# Side-chain swaps in a nanobody against an S4 domain protein

The target was the RNA-binding S4 domain protein from Thermodesulfobium.

Target sequence: MRLDKWLKVTGLIKRRAIAKEMCESGFVLVNGRIGKPDYSVRVGDKIEIVSPKLVTVIVEDELPKRGFGYKIST

Starting nanobody, numbered sequentially rather than by an antibody scheme: QVQLVESGGGLVQAGGSLRLSCAASGILLRLYSLAWYRQDPGKQRALVARIYTGDRTVYDDSVKGRFTISRDNAKNTVHLQMNSLKPEDTAVYYCNAWLLAIFEKYWGQGTQVTVSS

Co-folded model of the target and the binder:
């Protein structure tokens, strides 16, 4: 699943257009590198969302249903 | 009101270096996440490098190890040191300042970088 869609479907980012813009602007990192919107998410990926607070998640499902497909990393 | 002004672009031979500068007025850059973007004709702007408010940096893979983004909060400027330039680095480069928490963002007018083979 594309990263921008995955972020929306999981609910980590509420709108697909915002998820795409944050990826394009370098506010979403995949394994420490800029996450392109069309990146295919894989189980075990470390995703950092750089907002007012950093949120870090580990991908648990590449095809999540509405709700969860990740765990919060501490 | 708010203005970002890029400088330091120009024509350079492949393997050369340029230093882009962006000076801000009307805002304090230390409060912003800062970036350089590039734009090719007929394409959307693409992120080249970003420096966060905590001074962590990220780079597009194509420029990693060759380009360095830095900020000077005392002079209210952001810079892009461009080394080992290649013809494919030819583009218009834009300065960007973004305060993500309130979606406040600003763009400069751009500076042309042309790398000859």
């Amino acid at each position: 699943m594309r990263l921008d869609k995955w972020l929306k479907v999981t609910g980590l980012i509420k709108r697909r257009a915002i998820a795409k813009e944050m990826c394009e602007s370098g506010f979403v990192l995949v394994n420490g590198r800029i996450g392109k919107p069309d990146y295919s998410v894989r189980v075990g990926d470390k995703i950092e969302i750089v907002s007012p607070k950093l949120v870090t998640v580990i991908v648990e499902d590449e095809l999540p249903k509405r709700g969860f497909g990740y765990k919060i990393s501490t | 009101q708010v203005q970002l002004v890029e400088s330091g672009g120009g024509l350079v031979q492949a393997g050369g270096s340029l230093r882009l500068s962006c000076a801000a007025s009307g805002i304090l850059l230390r409060l912003y996440s800062l970036a350089w973007y590039r734009q090719d004709p007929g394409k959307q702007r693409a992120l080249v490098a970003r420096i966060y408010t905590g001074d962590r940096t990220v780079y597009d893979d194509s420029v990693k190890g060759r380009f360095t983004i830095s900020r000077d909060n005392a002079k209210n400027t952001v810079h892009l040191q461009m080394n080992s330039l290649k013809p494919e680095d030819t583009a218009v480069y834009y300065c960007n300042a973004w305060l993500l928490a309130i979606f406040e963002k600003y763009w400069g007018q751009g500076t042309q970088v042309t790398v000859s083979s």

All structures and binding effects here are model predictions, and experiments might show otherwise.

## 1. Tyr52Asp and Trp98Phe

The predicted effect of Tyr52Asp and Trp98Phe on binding was detrimental. In the starting binder, Tyr52 of CDR2 hydrogen-bonded to the backbone of target Gly26 and lay against Phe27 and Val50, while Trp98 of CDR3 covered target Glu21, Ser25 and Phe27. The candidate could not be placed reliably, so lost aromatic surface was only a possible cause. The starting design remained the current lead.

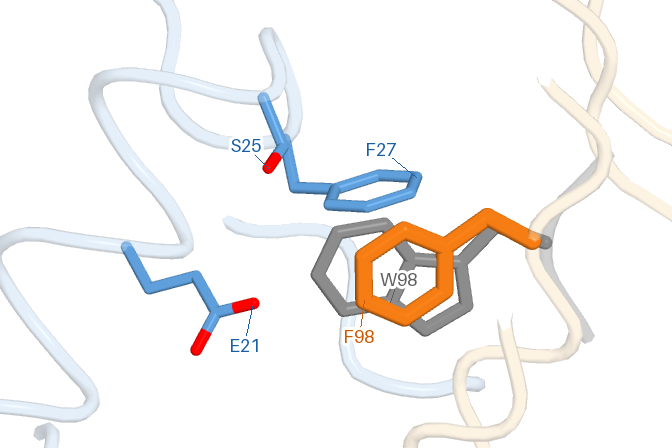
Trp98Phe, with the old side chain gray, the new one orange, and target Glu21, Ser25 and Phe27 blue. Here and below, any dashes link polar atoms that lie close in one sampled model; a bond that most other predictions lack is treated as absent in the text.

## 2. Trp98Arg and Ala101Trp

With Trp98Arg and Ala101Trp, the modelled grip on the target was far looser. No dependable pose emerged, but arginine would bring charge to the ring of target Phe27, and tryptophan might crowd target Pro52, where the small Ala101 had rested.

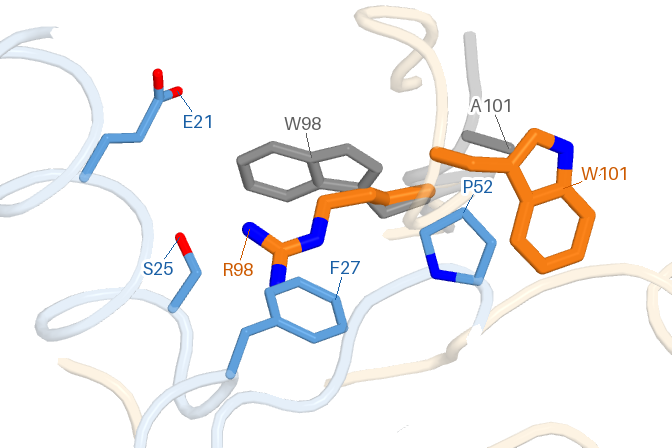
Trp98Arg and Ala101Trp laid onto the lead's pose, near target Glu21, Phe27 and Pro52.

## 3. Tyr52Arg and Leu100Glu

Tyr52Arg and Leu100Glu sharply lowered predicted affinity. Leu100 in CDR3 had contacted target Phe27 and Ser51, so both swaps put charges where the binder had covered Phe27. Burying them would probably be costly, although the new contacts were unresolved.

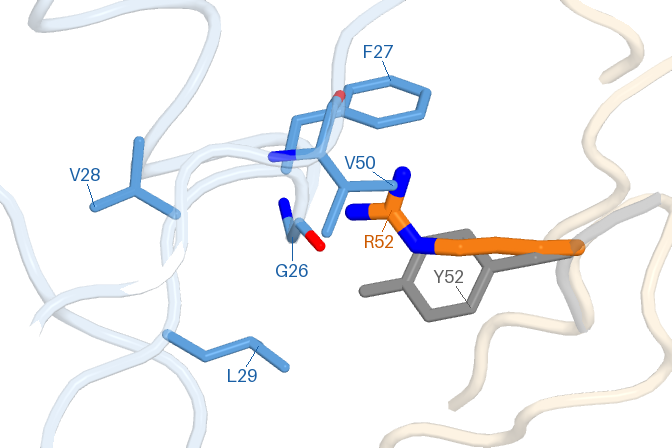
Tyr52Arg laid onto the lead's pose, near target Gly26, Phe27 and Val50.

## 4. Arg50Asp and Tyr59Val

The computed effect of the CDR2 swaps Arg50Asp and Tyr59Val was strongly detrimental. Arg50 had hydrogen-bonded to the backbone of target Ser25 and leaned on Phe27, whereas Tyr59 only grazed target Ile34. Aspartate lacks arginine's reach and hydrogen-bond donors, a plausible cause that this paired change, with no trustworthy pose, could not establish.

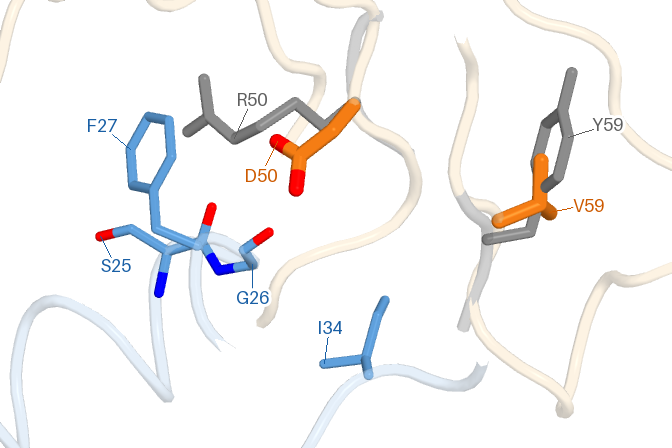
Arg50Asp and Tyr59Val superposed on the lead's pose, with target Ser25, Phe27 and Ile34.

## 5. Ser33Asn and Arg50Tyr

The candidate carrying Ser33Asn and Arg50Tyr was predicted to hold the target much more loosely. Ser33 in CDR1 had touched target Phe27, as had binder Arg50. The new geometry was uncertain, but a rigid tyrosine may have been unable to reproduce arginine's bond to the target backbone.

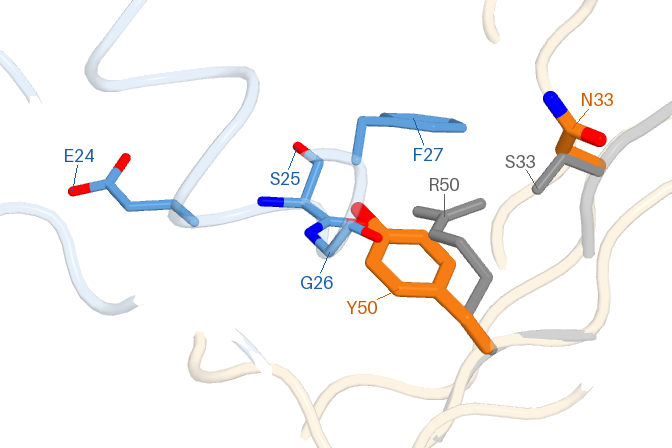
Ser33Asn and Arg50Tyr superposed on the lead's pose, with target Ser25, Gly26 and Phe27.

## 6. Tyr52Trp and Lys105Ser

Tyr52Trp and Lys105Ser reduced modelled affinity. Lys105 in CDR3 had formed a salt bridge with target Glu21, which serine cannot make, and tryptophan, though aromatic, differs from tyrosine in shape and hydrogen bonding. Without a reliable structure, either swap could have been responsible.

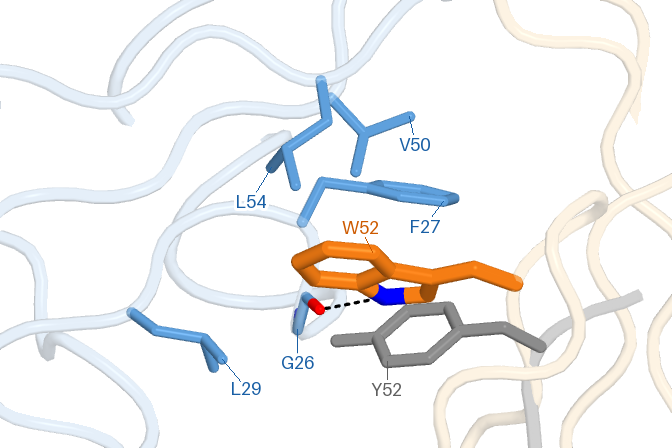
Tyr52Trp beside target Gly26, Phe27, Leu29 and Val50.

## 7. Tyr52Ile and Leu100Phe

The effect of Tyr52Ile and Leu100Phe on predicted binding was unfavorable. Both new side chains were nonpolar, yet the candidate found no convincing placement. The patch around target Phe27 and Val50 may therefore require a particular shape, or the hydrogen bond from binder Tyr52, as well as hydrophobicity.

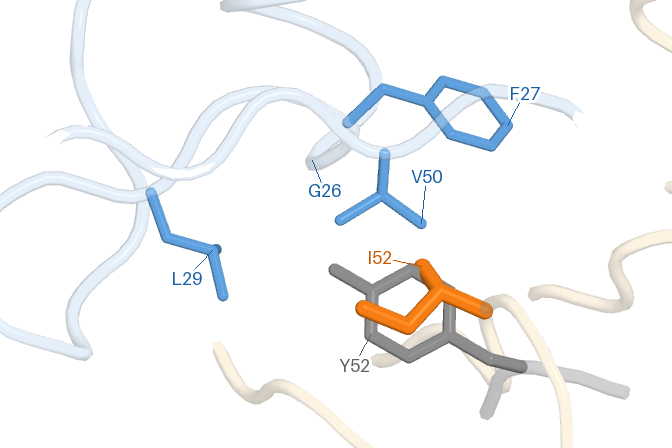
Tyr52Ile beside target Gly26, Phe27, Leu29 and Val50.

## 8. Tyr52Asn and Leu100His

Tyr52Asn with Leu100His left the computed grip far looser. The original residues had both shielded target Phe27, and their more polar replacements presumably suited its ring less well. Their own contacts could not be assigned.

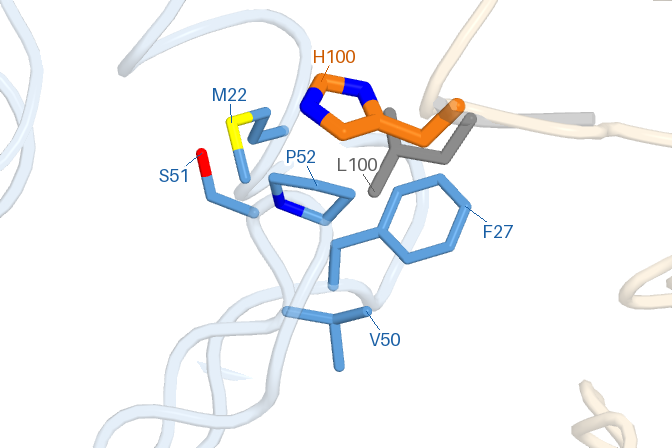
Leu100His among target Phe27, Val50, Ser51 and Pro52.

## 9. Tyr52Lys and Tyr59Trp

Tyr52Lys and Tyr59Trp greatly lowered expected affinity. A flexible cation replaced the ring beside target Phe27 and Val50, while a larger ring replaced one at the fringe of target Ile34. The former seemed more disruptive, but no credible pose was available to check this.

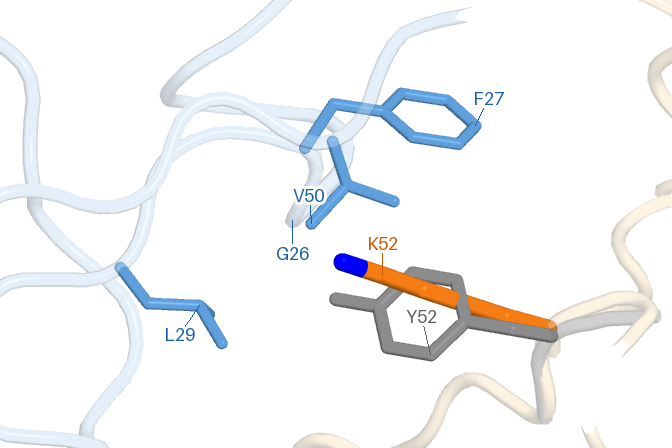
Tyr52Lys laid onto the lead's pose, near target Gly26, Phe27 and Val50.

## 10. Ser33Tyr and Phe103Trp

The predicted effect of Ser33Tyr and Phe103Trp was favorable. Tyr33 kept the contact with target Phe27 and extended to Val50. In CDR3, Phe103 had lacked a consistent partner, but Trp103 settled against Glu21 and Met22 of the target helix. Nearby, binder Leu100 traded target Ser51 for Val50, and binder Tyr52 lost contact with Phe27.

The larger rings probably buried more surface, although their contributions were not separated. This candidate became the current lead.

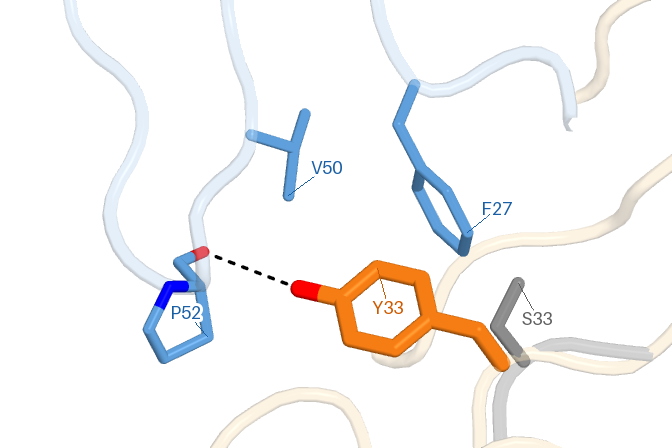
Ser33Tyr beside target Phe27, Val50 and Pro52.

## 11. Tyr33Arg and Leu100Pro

With Tyr33Arg and Leu100Pro, the modelled grip was far looser than the current lead's. Both original residues had covered target Phe27 and Val50, with Leu100 also reaching Pro52. The pose was indeterminate, but arginine would add charge to this nonpolar patch and proline might distort CDR3.

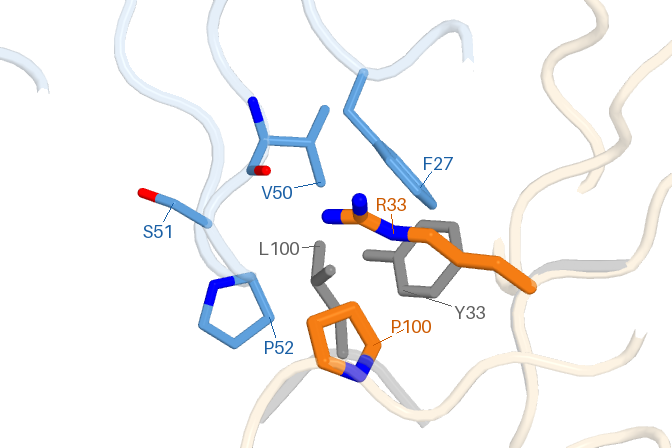
Tyr33Arg and Leu100Pro laid onto the lead's pose, near target Phe27, Val50 and Pro52.

## 12. Arg50Asp and Trp98Asp

Arg50Asp and Trp98Asp cut predicted affinity severely. Arg50 and Trp98 had both engaged target Ser25 and Phe27. Short carboxylates would likely leave that surface uncovered, and Asp98 might repel target Glu21, though the complex could not be modelled with confidence.

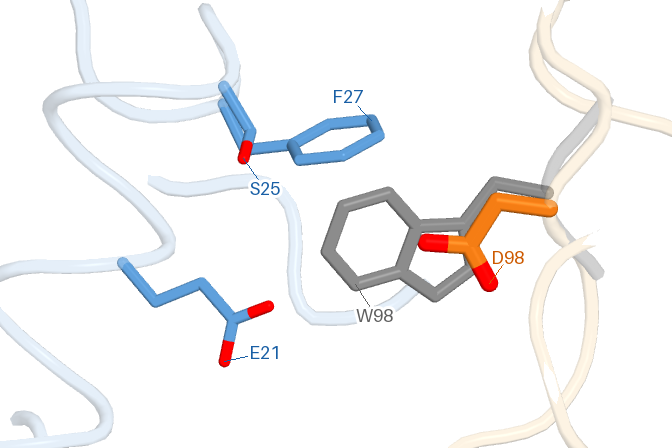
Trp98Asp superposed on the lead's pose, with target Glu21, Ser25 and Phe27.

## 13. Leu100Gln and Lys105Asn

The computed effect of Leu100Gln and Lys105Asn was strongly detrimental. Neutral amides replaced both the leucine on target Phe27, Val50 and Pro52 and the charge paired with target Glu21. No clear binding mode emerged, and either loss could have mattered.

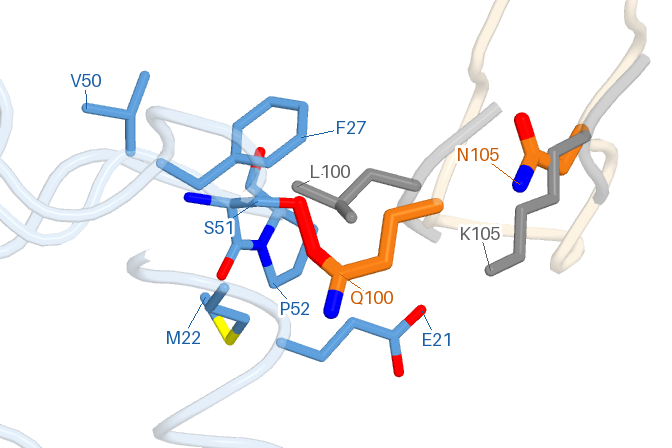
Leu100Gln and Lys105Asn with target Glu21, Phe27, Val50 and Pro52.

## 14. Trp98Phe and Leu99Asn

The candidate with Trp98Phe and Leu99Asn was predicted to grip more tightly. Phe98 retained target Phe27 but gave up Glu21 and Ser25, while binder Trp103 gained target Ile18. Binder position 99 made no persistent contact before or after, so the contacts did not fully explain the gain.

Trp98Phe had also appeared in candidate 1, with another partner and background, and could not be credited alone. Both swaps were carried into the current lead.

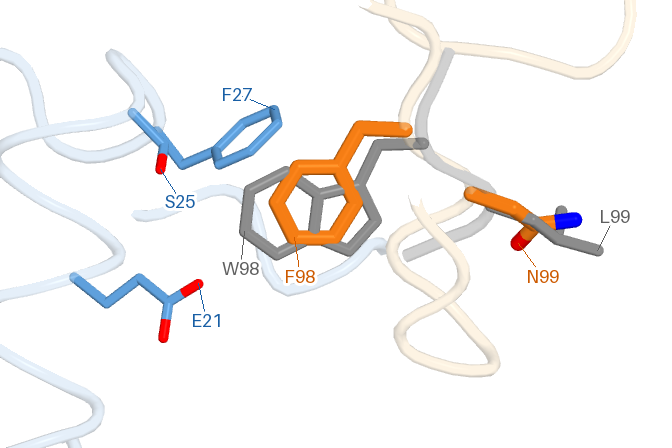
Trp98Phe and Leu99Asn with target Glu21, Ser25 and Phe27.

## 15. Tyr33Ser and Trp103Phe

The reversions Tyr33Ser and Trp103Phe lowered modelled affinity. Ser33 kept target Phe27 but lost Val50, and Phe103 only brushed target Ile18 and Glu21. Elsewhere in the binder, Leu100 lost target Val50, Tyr52 regained target Phe27, and framework Leu47 moved from target Ser25 to Ile34. This supported the joint value of the larger rings.

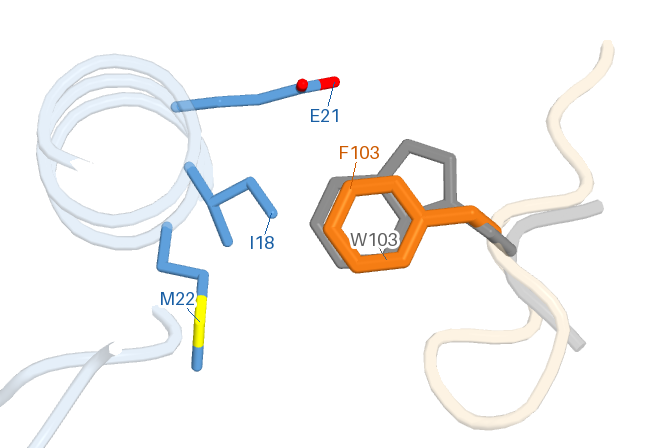
Trp103Phe beside target Ile18, Glu21 and Met22.

## 16. Tyr52Ala and Phe98Tyr

The predicted effect of Tyr52Ala and Phe98Tyr was highly unfavorable. Alanine removed the side chain that had met target Gly26 and Val50, while tyrosine added a hydroxyl to the ring adjoining target Phe27. A cavity or a buried polar group was conceivable, but the pose remained undefined.

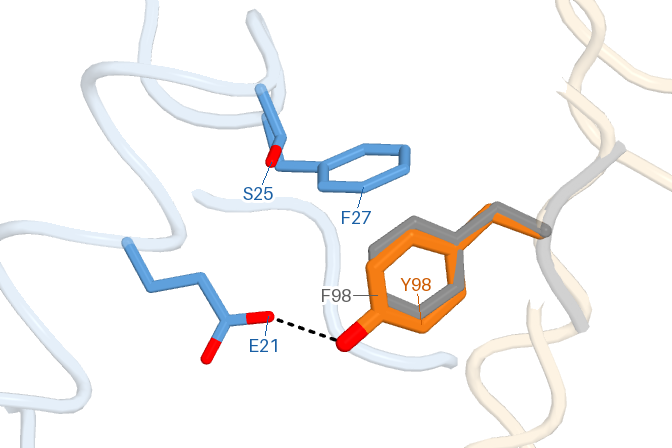
Phe98Tyr beside target Glu21, Ser25 and Phe27.

## 17. Tyr33Trp and Phe98Tyr

Tyr33Trp with Phe98Tyr made the computed grip much looser. Both swaps enlarged rings that had bordered target Phe27, suggesting crowding, although no secure placement was found. Phe98Tyr was shared with candidate 16 but was never tested alone.

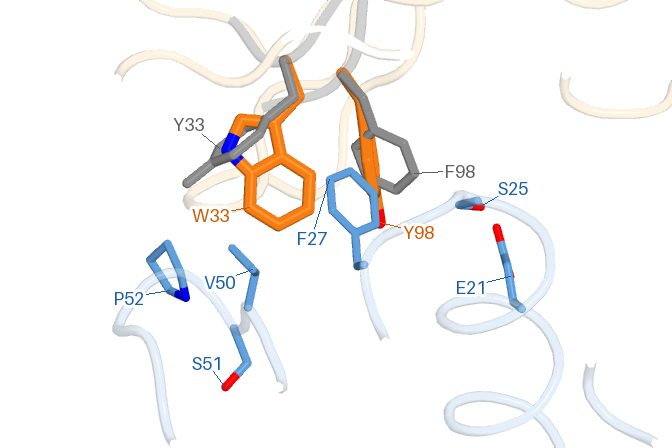
Tyr33Trp and Phe98Tyr laid onto the lead's pose, near target Ser25, Phe27 and Val50.

## 18. Leu100Phe and Ala101Ile

Leu100Phe and Ala101Ile sharply reduced predicted affinity. Phe100 kept target Phe27, Val50 and Pro52 and added Ser51, while Ile101 lost alanine's glancing contact with Pro52. Binder Trp103, however, lost its hold on target Ile18, Glu21 and Met22. The added bulk may have shifted CDR3 away from the helix.

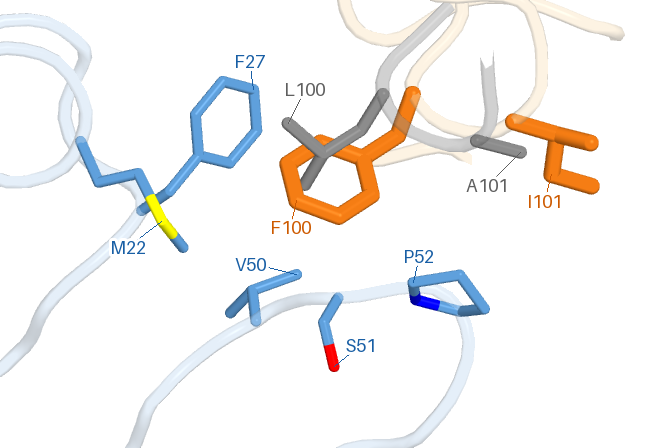
Leu100Phe and Ala101Ile among target Phe27, Val50, Ser51 and Pro52.

## 19. Tyr59Asn and Trp103Ser

The modelled effect of Tyr59Asn and Trp103Ser on binding was detrimental. Asn59 skimmed target Ile34 as tyrosine had, and binder Leu47 gained contact there, but Ser103 no longer engaged target Ile18, Glu21 or Met22. The lost helix contact was the likelier cause.

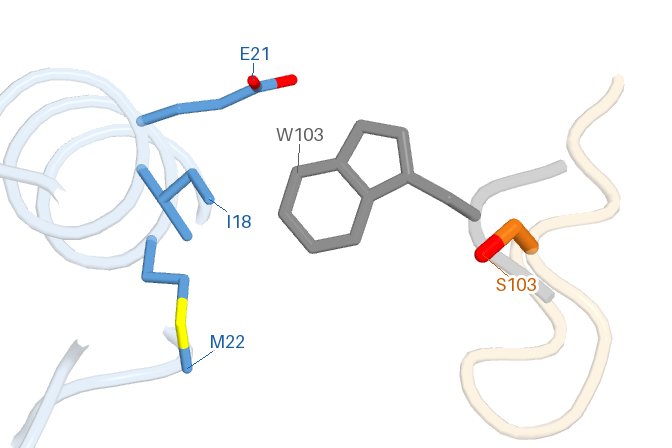
Trp103Ser beside target Ile18, Glu21 and Met22.

## Final design and target preferences

Candidate 14 was the best overall, carrying Ser33Tyr, Trp98Phe, Leu99Asn and Phe103Trp. It was predicted to bind far better than the starting design, with moderate confidence in its interface.

Final sequence: QVQLVESGGGLVQAGGSLRLSCAASGILLRLYYLAWYRQDPGKQRALVARIYTGDRTVYDDSVKGRFTISRDNAKNTVHLQMNSLKPEDTAVYYCNAFNLAIWEKYWGQGTQVTVSS

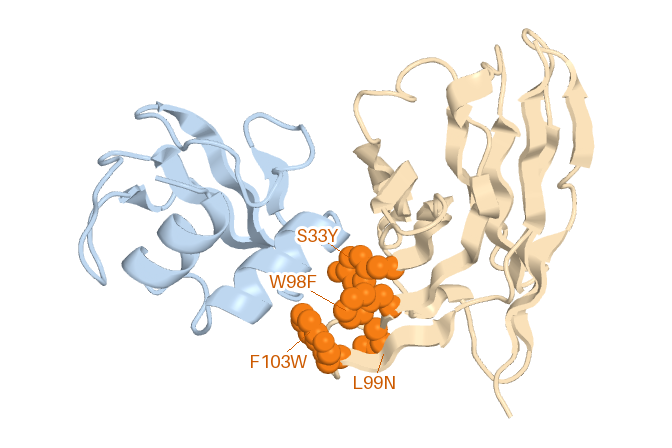
The final complex, with the target pale blue, the binder pale orange and the side chains changed from the start as orange spheres.

The predictions favored a close-fitting cover over target Phe27, Val50 and Pro52, supplied by binder Tyr33, Phe98 and Leu100, and a large aromatic, Trp103, against the target helix. They also favored keeping binder Arg50 and Tyr52, which hydrogen-bonded to the target backbone at Ser25 and Gly26. Around this core, binder Leu47 and Val58 added packing, while Arg56, Asp60, Asp61 and Lys105 formed salt bridges with target Glu48, Lys36, Arg33 and Glu21, respectively. Of these outer positions, only 105 was varied.

Because every swap came in a pair, preferences at single positions remained inferences. On that basis, the predictions argued against replacing binder Arg50, Tyr52 or Lys105, placing charge at 33 or 98, making 100 polar, or shrinking 103. Further bulk at 33, 98, 100 or 101 of the final design was also disfavored, suggesting that this target rewarded fit more than size alone.